A tryptophan set in a loop, just ahead of a cysteine and two glycines, was the most distinctive residue of the site examined on this target, a cysteine-rich CPCC domain-containing protein. The binder was a helical minibinder of 79 residues. All structures were predicted, and every effect was inferred by comparing the modelled interfaces, with nothing measured.

Target sequence, possibly one domain of the protein: MLYPCLCCGYLTRDEPSNGYYDICPVCFWEDDPVQAEDHDWCGGANVPSLNQARENFKKYGAMEKRFVKDVRKPRNEEIPKG

Starting binder: RSLAESRLMLSRFVETVDNLMEKLKIAGSTSPEAIELRNGLIRLRETIEELYDRNLDVSPVIEPMKNIRIAVYKFVKRQ

Modelled complex:
Amino acid sequence: MLYPCLCCGYLTRDEPSNGYYDICPVCFWEDDPVQAEDHDWCGGANVPSLNQARENFKKYGAMEKRFVKDVRKPRNEEIPKG
Amino acid sequence: RSLAESRLMLSRFVETVDNLMEKLKIAGSTSPEAIELRNGLIRLRETIEELYDRNLDVSPVIEPMKNIRIAVYKFVKRQ
């Protein structure tokens, strides 16, 4: 069963976000337990906060502009149904 | 976990250490706790680089990285 990334919402996670540092392949958000709890905390595993990373994804297609060429499109099974 | 995935995580952990060092710098504290956190970050950075340079697995630093992120966060919030 796949679970959504906190940043991009695609189902790229094997388990709910738990702070074990998995990197989402679609947006490059790293699962940081502090940033998962405090959505405005910047400078953890991710330079942007979760709120900022969500805005960056909307703008650039990655959680930071510098990762645009490193990310990939979601696979069909990673797209939420409905 | 593949060696390629471990190396990606190690490189991201170096970025995390540098980010946390910047948080401590902005906080500006010279307390013994701030010094201890900085020294812990320096030692972690050295370990991460050794693992990366020797093509070793990321596992030994996963829990230390989790712990140092929380410790720095709590310290900065108390300032």

The starting binder could not be placed reliably on the target. It was the first working design, meaning the best so far, on which each change was made and against which each result was judged.

Design 1 changed arginine 12 to aspartate in the binder's first helix, and it ranked lower. A long, positive side chain became short and negative, but neither version had a dependable pose, so no contact could account for the drop.

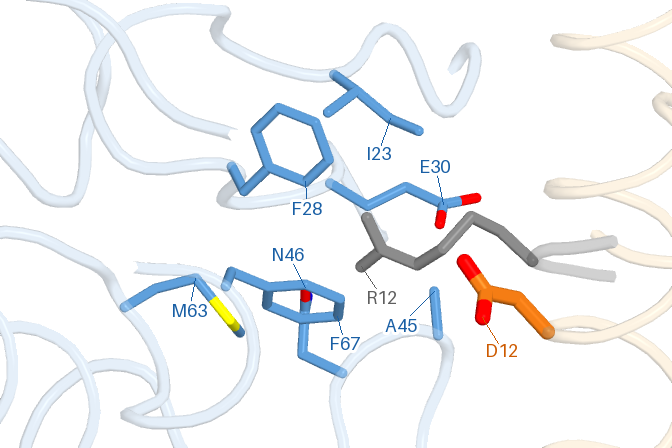
Binder arginine 12 to aspartate near target Phe28, Glu30 and Phe67, with the old side chain gray, the new one orange and target residues blue. Dashes in these pictures mark polar contacts in a single prediction; some don't hold up in repeat predictions, and the text doesn't count them.

In design 2, arginine 12 to glutamate sent computed binding down. This acid reaches one carbon farther than aspartate, yet the binder's placement remained uncertain.

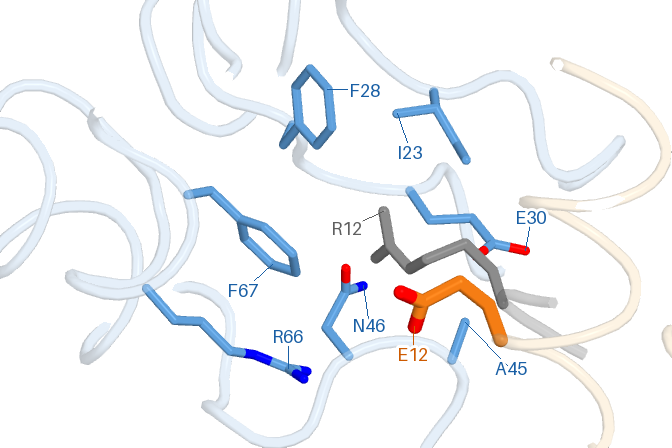
Binder arginine 12 to glutamate, with target Glu30, Arg66 and Phe67.

Design 3 changed tyrosine 73 to isoleucine in the third helix and ranked lower. A branched aliphatic group replaced the ring and its hydroxyl, and no reliable interface emerged to interpret.

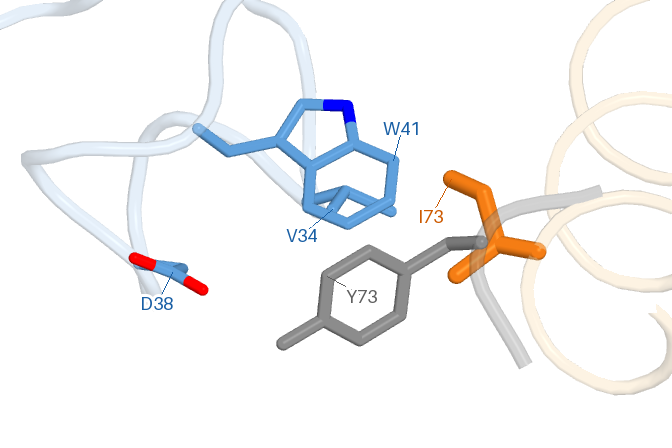
Binder tyrosine 73 to isoleucine, with target Val34, Asp38 and Trp41.

With asparagine 19 to glutamate, in the first helix, computed binding went down in design 4. A neutral amide became a longer, charged group, and the binder still had no settled position.

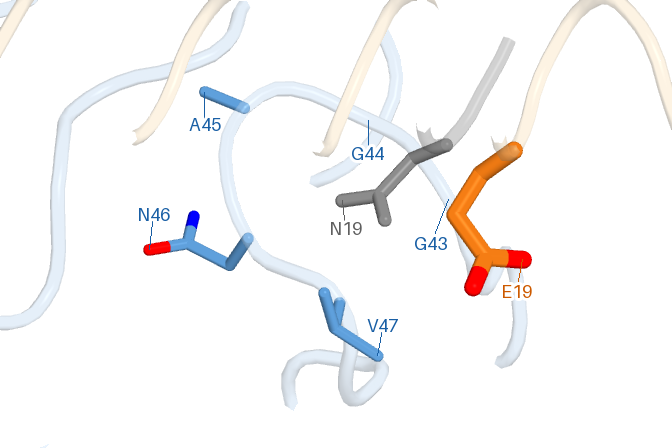
Binder asparagine 19 to glutamate, with target Gly43, Gly44 and Asn46.

Design 5, tyrosine 73 to leucine, ranked below the working design. Like isoleucine, leucine removed the aromatic ring, and the pose was again too doubtful to supply a reason.

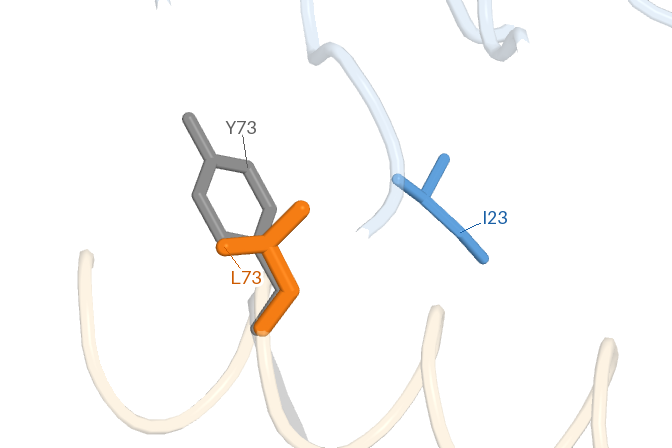
Binder tyrosine 73 to leucine near target Ile23, with the old binder laid onto the new pose.

Threonine 16 to lysine, in the first helix, took computed binding down in design 6. The longer, positive side chain left the binder without a trustworthy placement, and the starting sequence remained the working design.

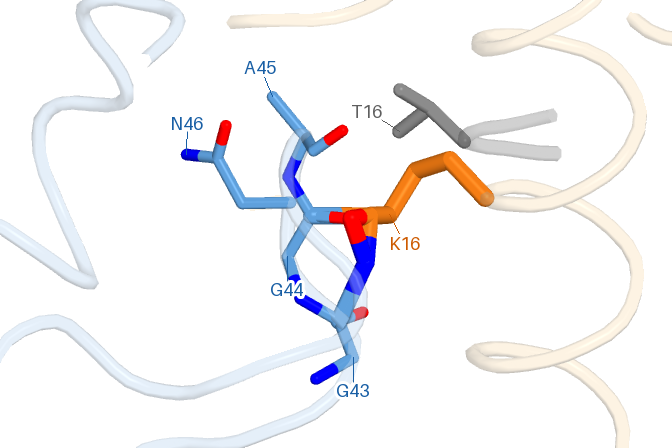
Binder threonine 16 to lysine, with target Gly43, Gly44, Ala45 and Asn46.

Design 7 changed lysine 66 to phenylalanine in the third helix and ranked far higher. The binder now had a defined pose. The new ring lay against target Gly19, Tyr20 and Pro33, and the residue formed a backbone hydrogen bond with target Tyr21. Glycine leaves the main chain exposed, and tyrosine and proline offer ring faces, so this patch probably suited a flat side chain better than a flexible lysine. This became the working design.

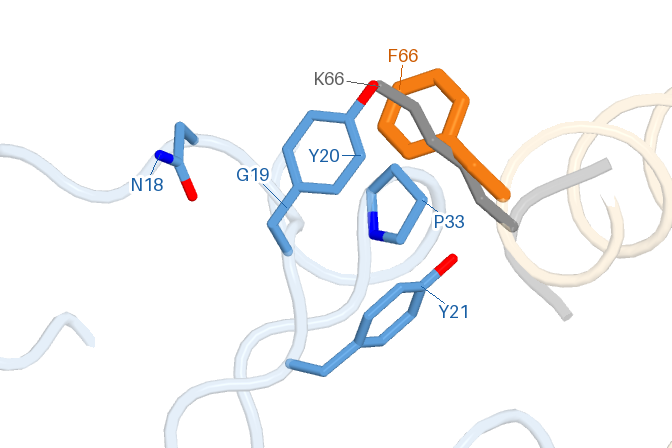
Binder lysine 66 to phenylalanine, with target Gly19, Tyr20, Tyr21 and Pro33.

In design 8, phenylalanine 66 to arginine brought computed binding down. Arginine retained the contacts with target Tyr20, Tyr21 and Pro33 and added hydrogen bonds to the backbone of target Asn18 and Gly19. Binder Arg1, Leu8 and Arg12 also gained contacts. However, binder Arg69 lost its salt bridge to target Glu30 and its contact with Pro33. Two arginines about a helical turn apart may have been hard to accommodate together. Phenylalanine was kept.

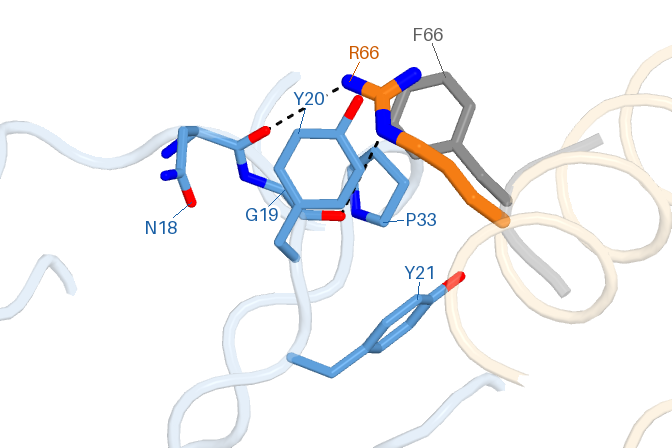
Binder phenylalanine 66 to arginine, with target Asn18, Gly19, Tyr20 and Pro33.

Design 9 changed leucine 20 to tyrosine in the first helix, and it ranked lower. Leucine had only grazed target Gly43, whereas tyrosine rested on Gly44. Binder Arg69 again lost its salt bridge to target Glu30, which may have outweighed the modest gain in this setting.

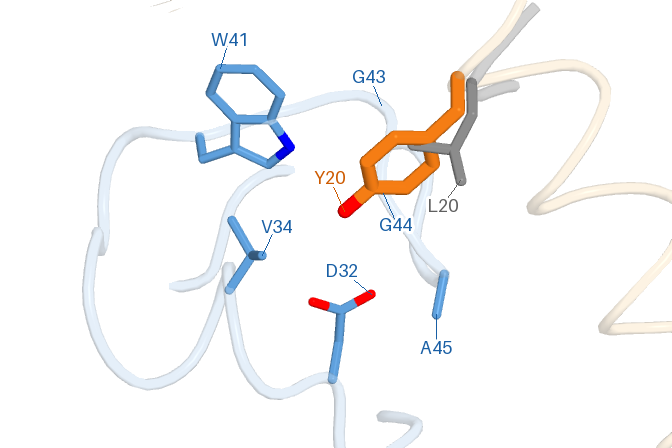
Binder leucine 20 to tyrosine, with target Trp41, Gly43 and Gly44.

Arginine 69 to phenylalanine, in the third helix, sent computed binding up sharply in design 10. Arginine had lain against target Tyr21, Asp32 and Pro33, with salt bridges to Glu30 and Asp32. Phenylalanine gave up those charge pairs and nestled among target Tyr21, Asp32, Val34 and Gly44. Along the first helix, binder Arg1 gained a salt bridge to target Asp22, while binder Leu8 met target Phe28 and binder Arg12 met target Phe67. Despite the nearby acids, burying a nonpolar ring here appeared to be worth more than pairing charges. The change was carried forward.

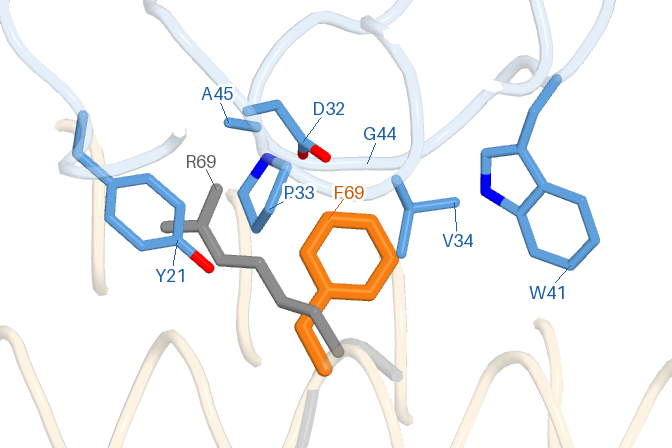
Binder arginine 69 to phenylalanine, with target Tyr21, Asp32, Val34 and Gly44.

Design 11 combined phenylalanine 66 to histidine with tyrosine 73 to lysine and ranked far lower. Histidine touched target Tyr21 and Pro33 but left Gly19 and Tyr20. Lysine stayed beside target Val34 and Trp41, replacing tyrosine's packing and hydrogen bond at Asp38 with a salt bridge. Binder Ile62 also lost contact with target Tyr20, and binder Met65 with target Tyr21. The third helix seemed less well seated, though neither change could be blamed alone.

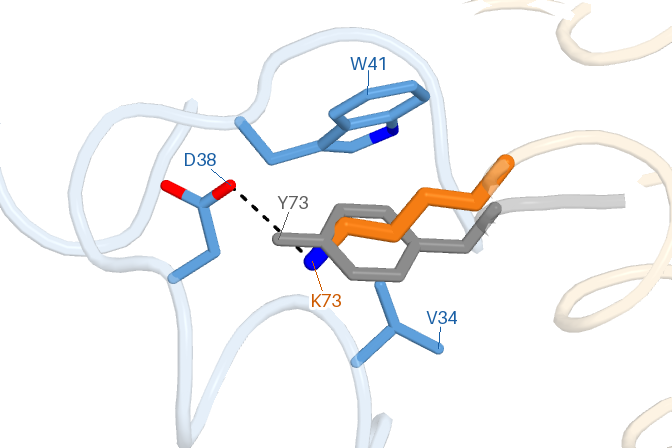
Binder tyrosine 73 to lysine, with target Val34, Asp38 and Trp41.

Computed binding went down steeply in design 12, which changed arginine 12 to lysine. Arginine had lain against target Glu30 and Phe67, formed a salt bridge with Glu30, and hydrogen-bonded to Asn46 and the backbone of Phe28 and Ala45, although it sat close to the like charge of target Arg66. With lysine, the whole pose became unreliable. Positive charge alone was not enough, perhaps because lysine cannot spread hydrogen bonds as a guanidinium group does.

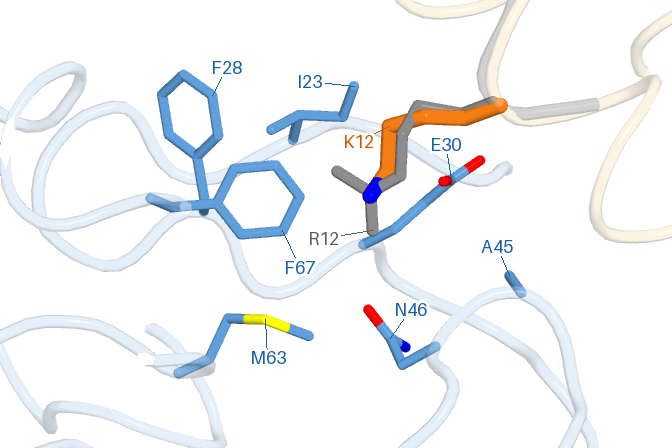
Binder arginine 12 to lysine, with target Phe28, Glu30, Ala45, Asn46 and Phe67.

Design 13 paired leucine 8 to phenylalanine with glutamate 15 to serine, both in the first helix, and ranked far lower. Leucine had fitted against target Ile23 and Phe28, and glutamate had formed a salt bridge with target Arg66. The binder no longer had a credible placement. Crowding by the ring, loss of the charge pair, or both could have been responsible.

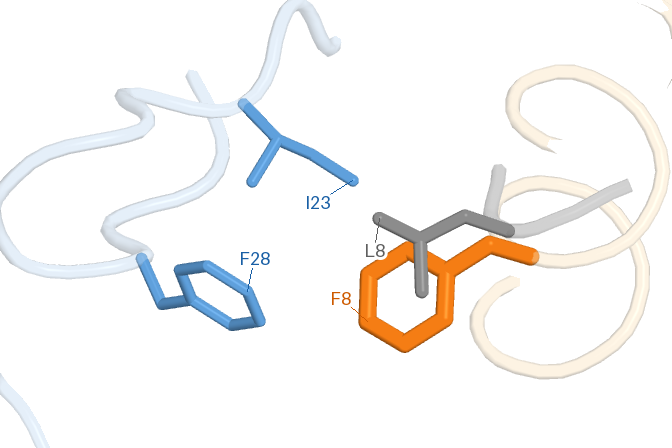
Binder leucine 8 to phenylalanine, with target Ile23 and Phe28.

In design 14, arginine 12 to tyrosine drove computed binding far down, and the pose again became uncertain. A bulky, rigid ring presumably could not reproduce arginine's polar contacts around target Glu30. Design 10 remained the working design.

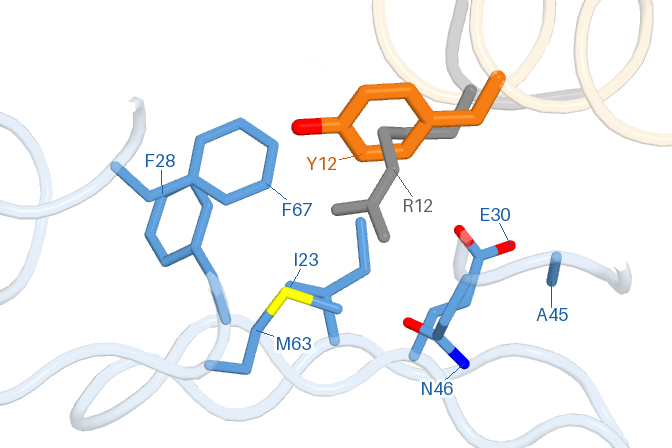
Binder arginine 12 to tyrosine, with target Phe28, Glu30 and Phe67.

Design 15 changed phenylalanine 66 to arginine and ranked higher. Arginine preserved the ring's contacts with target Tyr20 and Pro33 and added hydrogen bonds to the backbone of Asn18 and Gly19, although binder Met65 lost a backbone hydrogen bond with target Tyr21. The same change had ranked lower in design 8, but position 69 now held phenylalanine and had no salt bridge to lose. That probably let the flat, hydrogen-bonding guanidinium group pay off. This became the working design.

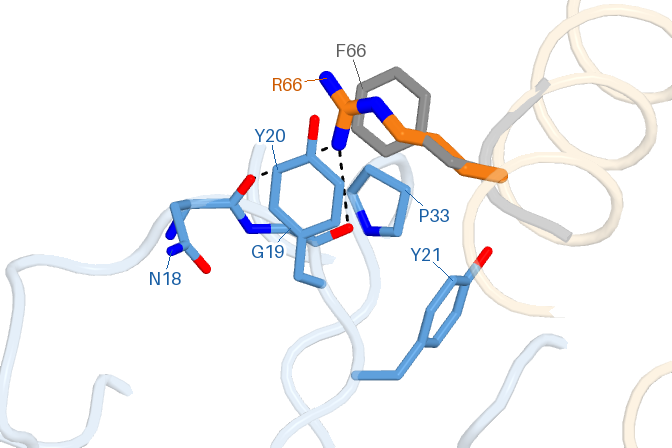
Binder phenylalanine 66 to arginine, with target Asn18, Gly19, Tyr20 and Pro33.

Design 16 combined glutamate 5 to tyrosine with leucine 20 to tyrosine, and computed binding went up. Glutamate 5, in the first helix, had made no lasting contact, whereas its replacement hydrogen-bonded to the backbone of target Ile23. At position 20, leucine's glancing contact with target Gly43 gave way to a ring against Val34, Trp41 and Gly44 and a hydrogen bond to Asp32.

Elsewhere, binder Phe69 gained contact with target Tyr21, and binder Ile70 with target Pro33. Binder Arg12 lost both its hydrogen bond to target Phe28 and its closeness to target Arg66, and binder Thr16 left target Gly44. The tyrosine at position 20 engaged more of the target than in design 9, possibly because binder Arg69 no longer occupied Asp32. Both changes were carried forward, and their separate contributions remained unknown.

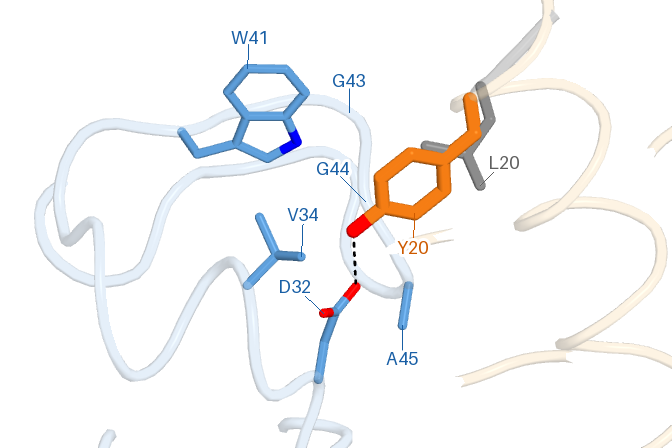
Binder leucine 20 to tyrosine, with target Asp32, Val34, Trp41 and Gly44.

Isoleucine 70 to methionine, in the third helix, left design 17 ranked about level. The side chain traded target Pro33 for Val34. Binder Tyr5 gained a hydrogen bond to target Asp22, while binder Arg66 lost contact with target Pro33. One nonpolar contact seemed about as useful as the other, and isoleucine was retained.

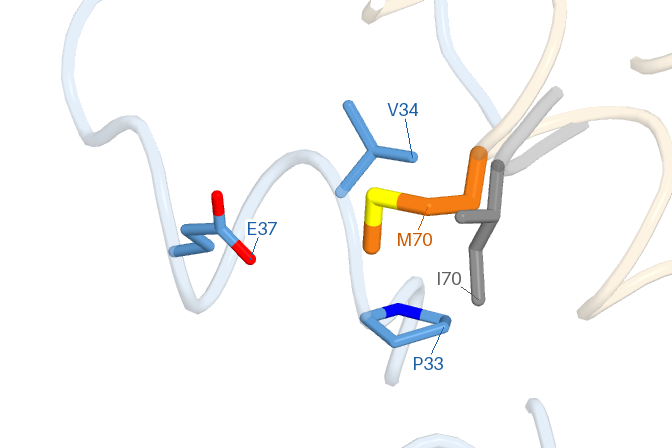
Binder isoleucine 70 to methionine, with target Pro33, Val34 and Glu37.

Design 18 changed arginine 12 to asparagine, and computed binding was essentially unchanged. Asparagine hydrogen-bonded to target Glu30, without arginine's salt bridge, its contact with Phe67 or its hydrogen bond to the Ala45 backbone. The contacts did not explain why so much could be spared. A compact amide may have fitted where lysine and tyrosine did not, or the intervening changes may have reduced reliance on this position. Arginine stayed.

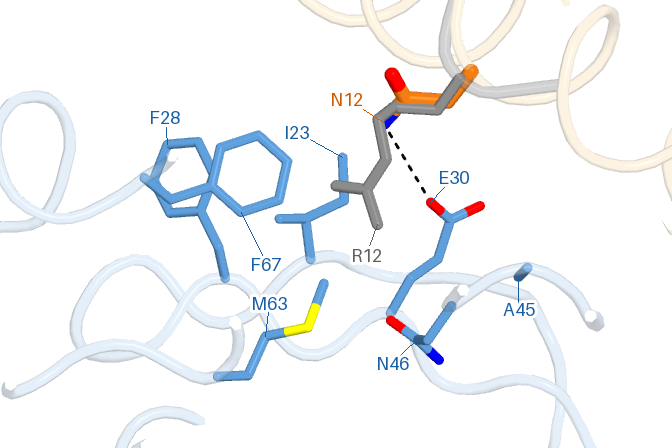
Binder arginine 12 to asparagine, with target Glu30, Ala45 and Phe67.

Design 16 was the best overall. It ranked far higher than the start and had a confidently predicted interface, with four net changes: glutamate 5 to tyrosine, leucine 20 to tyrosine, lysine 66 to arginine and arginine 69 to phenylalanine.

Final binder: RSLAYSRLMLSRFVETVDNYMEKLKIAGSTSPEAIELRNGLIRLRETIEELYDRNLDVSPVIEPMRNIFIAVYKFVKRQ

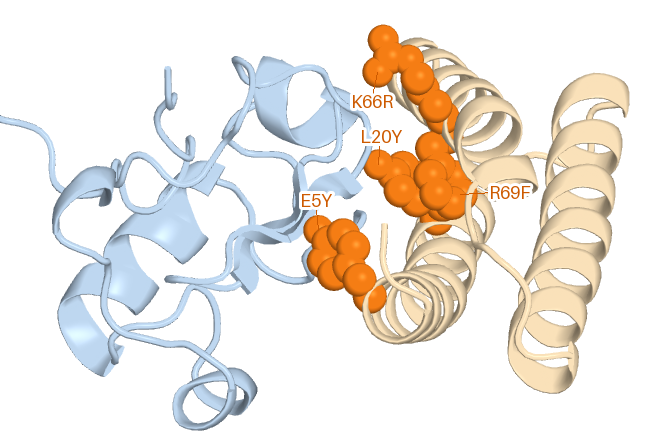
The whole final complex, with the target pale blue, the binder pale orange and side chains that differ from the start as orange spheres.

The predictions favored a binder whose first and third helices together covered the target surface from Tyr20 and Tyr21 through Pro33 and Val34 to Trp41. The largest gains came from flat side chains at binder positions 66 and 69. Position 69 preferred phenylalanine to arginine beside target Tyr21. With that ring in place, position 66 preferred arginine, which could both cover target Tyr20 and Pro33 and hydrogen-bond to the adjacent loop backbone. Binder tyrosines 20 and 73 each combined a ring against target Val34 and Trp41 with a hydrogen bond to an aspartate, although the tyrosine at 20 was favored only in the later design that also carried Tyr5.

Around this center, the favored design kept binder Leu8 against target Ile23 and Phe28, and charge pairs from binder Arg1, Glu15 and Lys77 to target Asp22, Arg66 and Asp38, respectively, none of them tested singly. Binder position 12 accepted arginine or, in the final setting, asparagine as a partner for target Glu30, and position 70 accepted isoleucine or methionine. The predictions disfavored lysine, tyrosine or an acid at position 12, arginines at both 66 and 69, histidine 66 combined with lysine 73, and phenylalanine 8 combined with serine 15. Acidic target residues did not always call for a positive partner, and a change disfavored beside one neighbor could be favored beside another.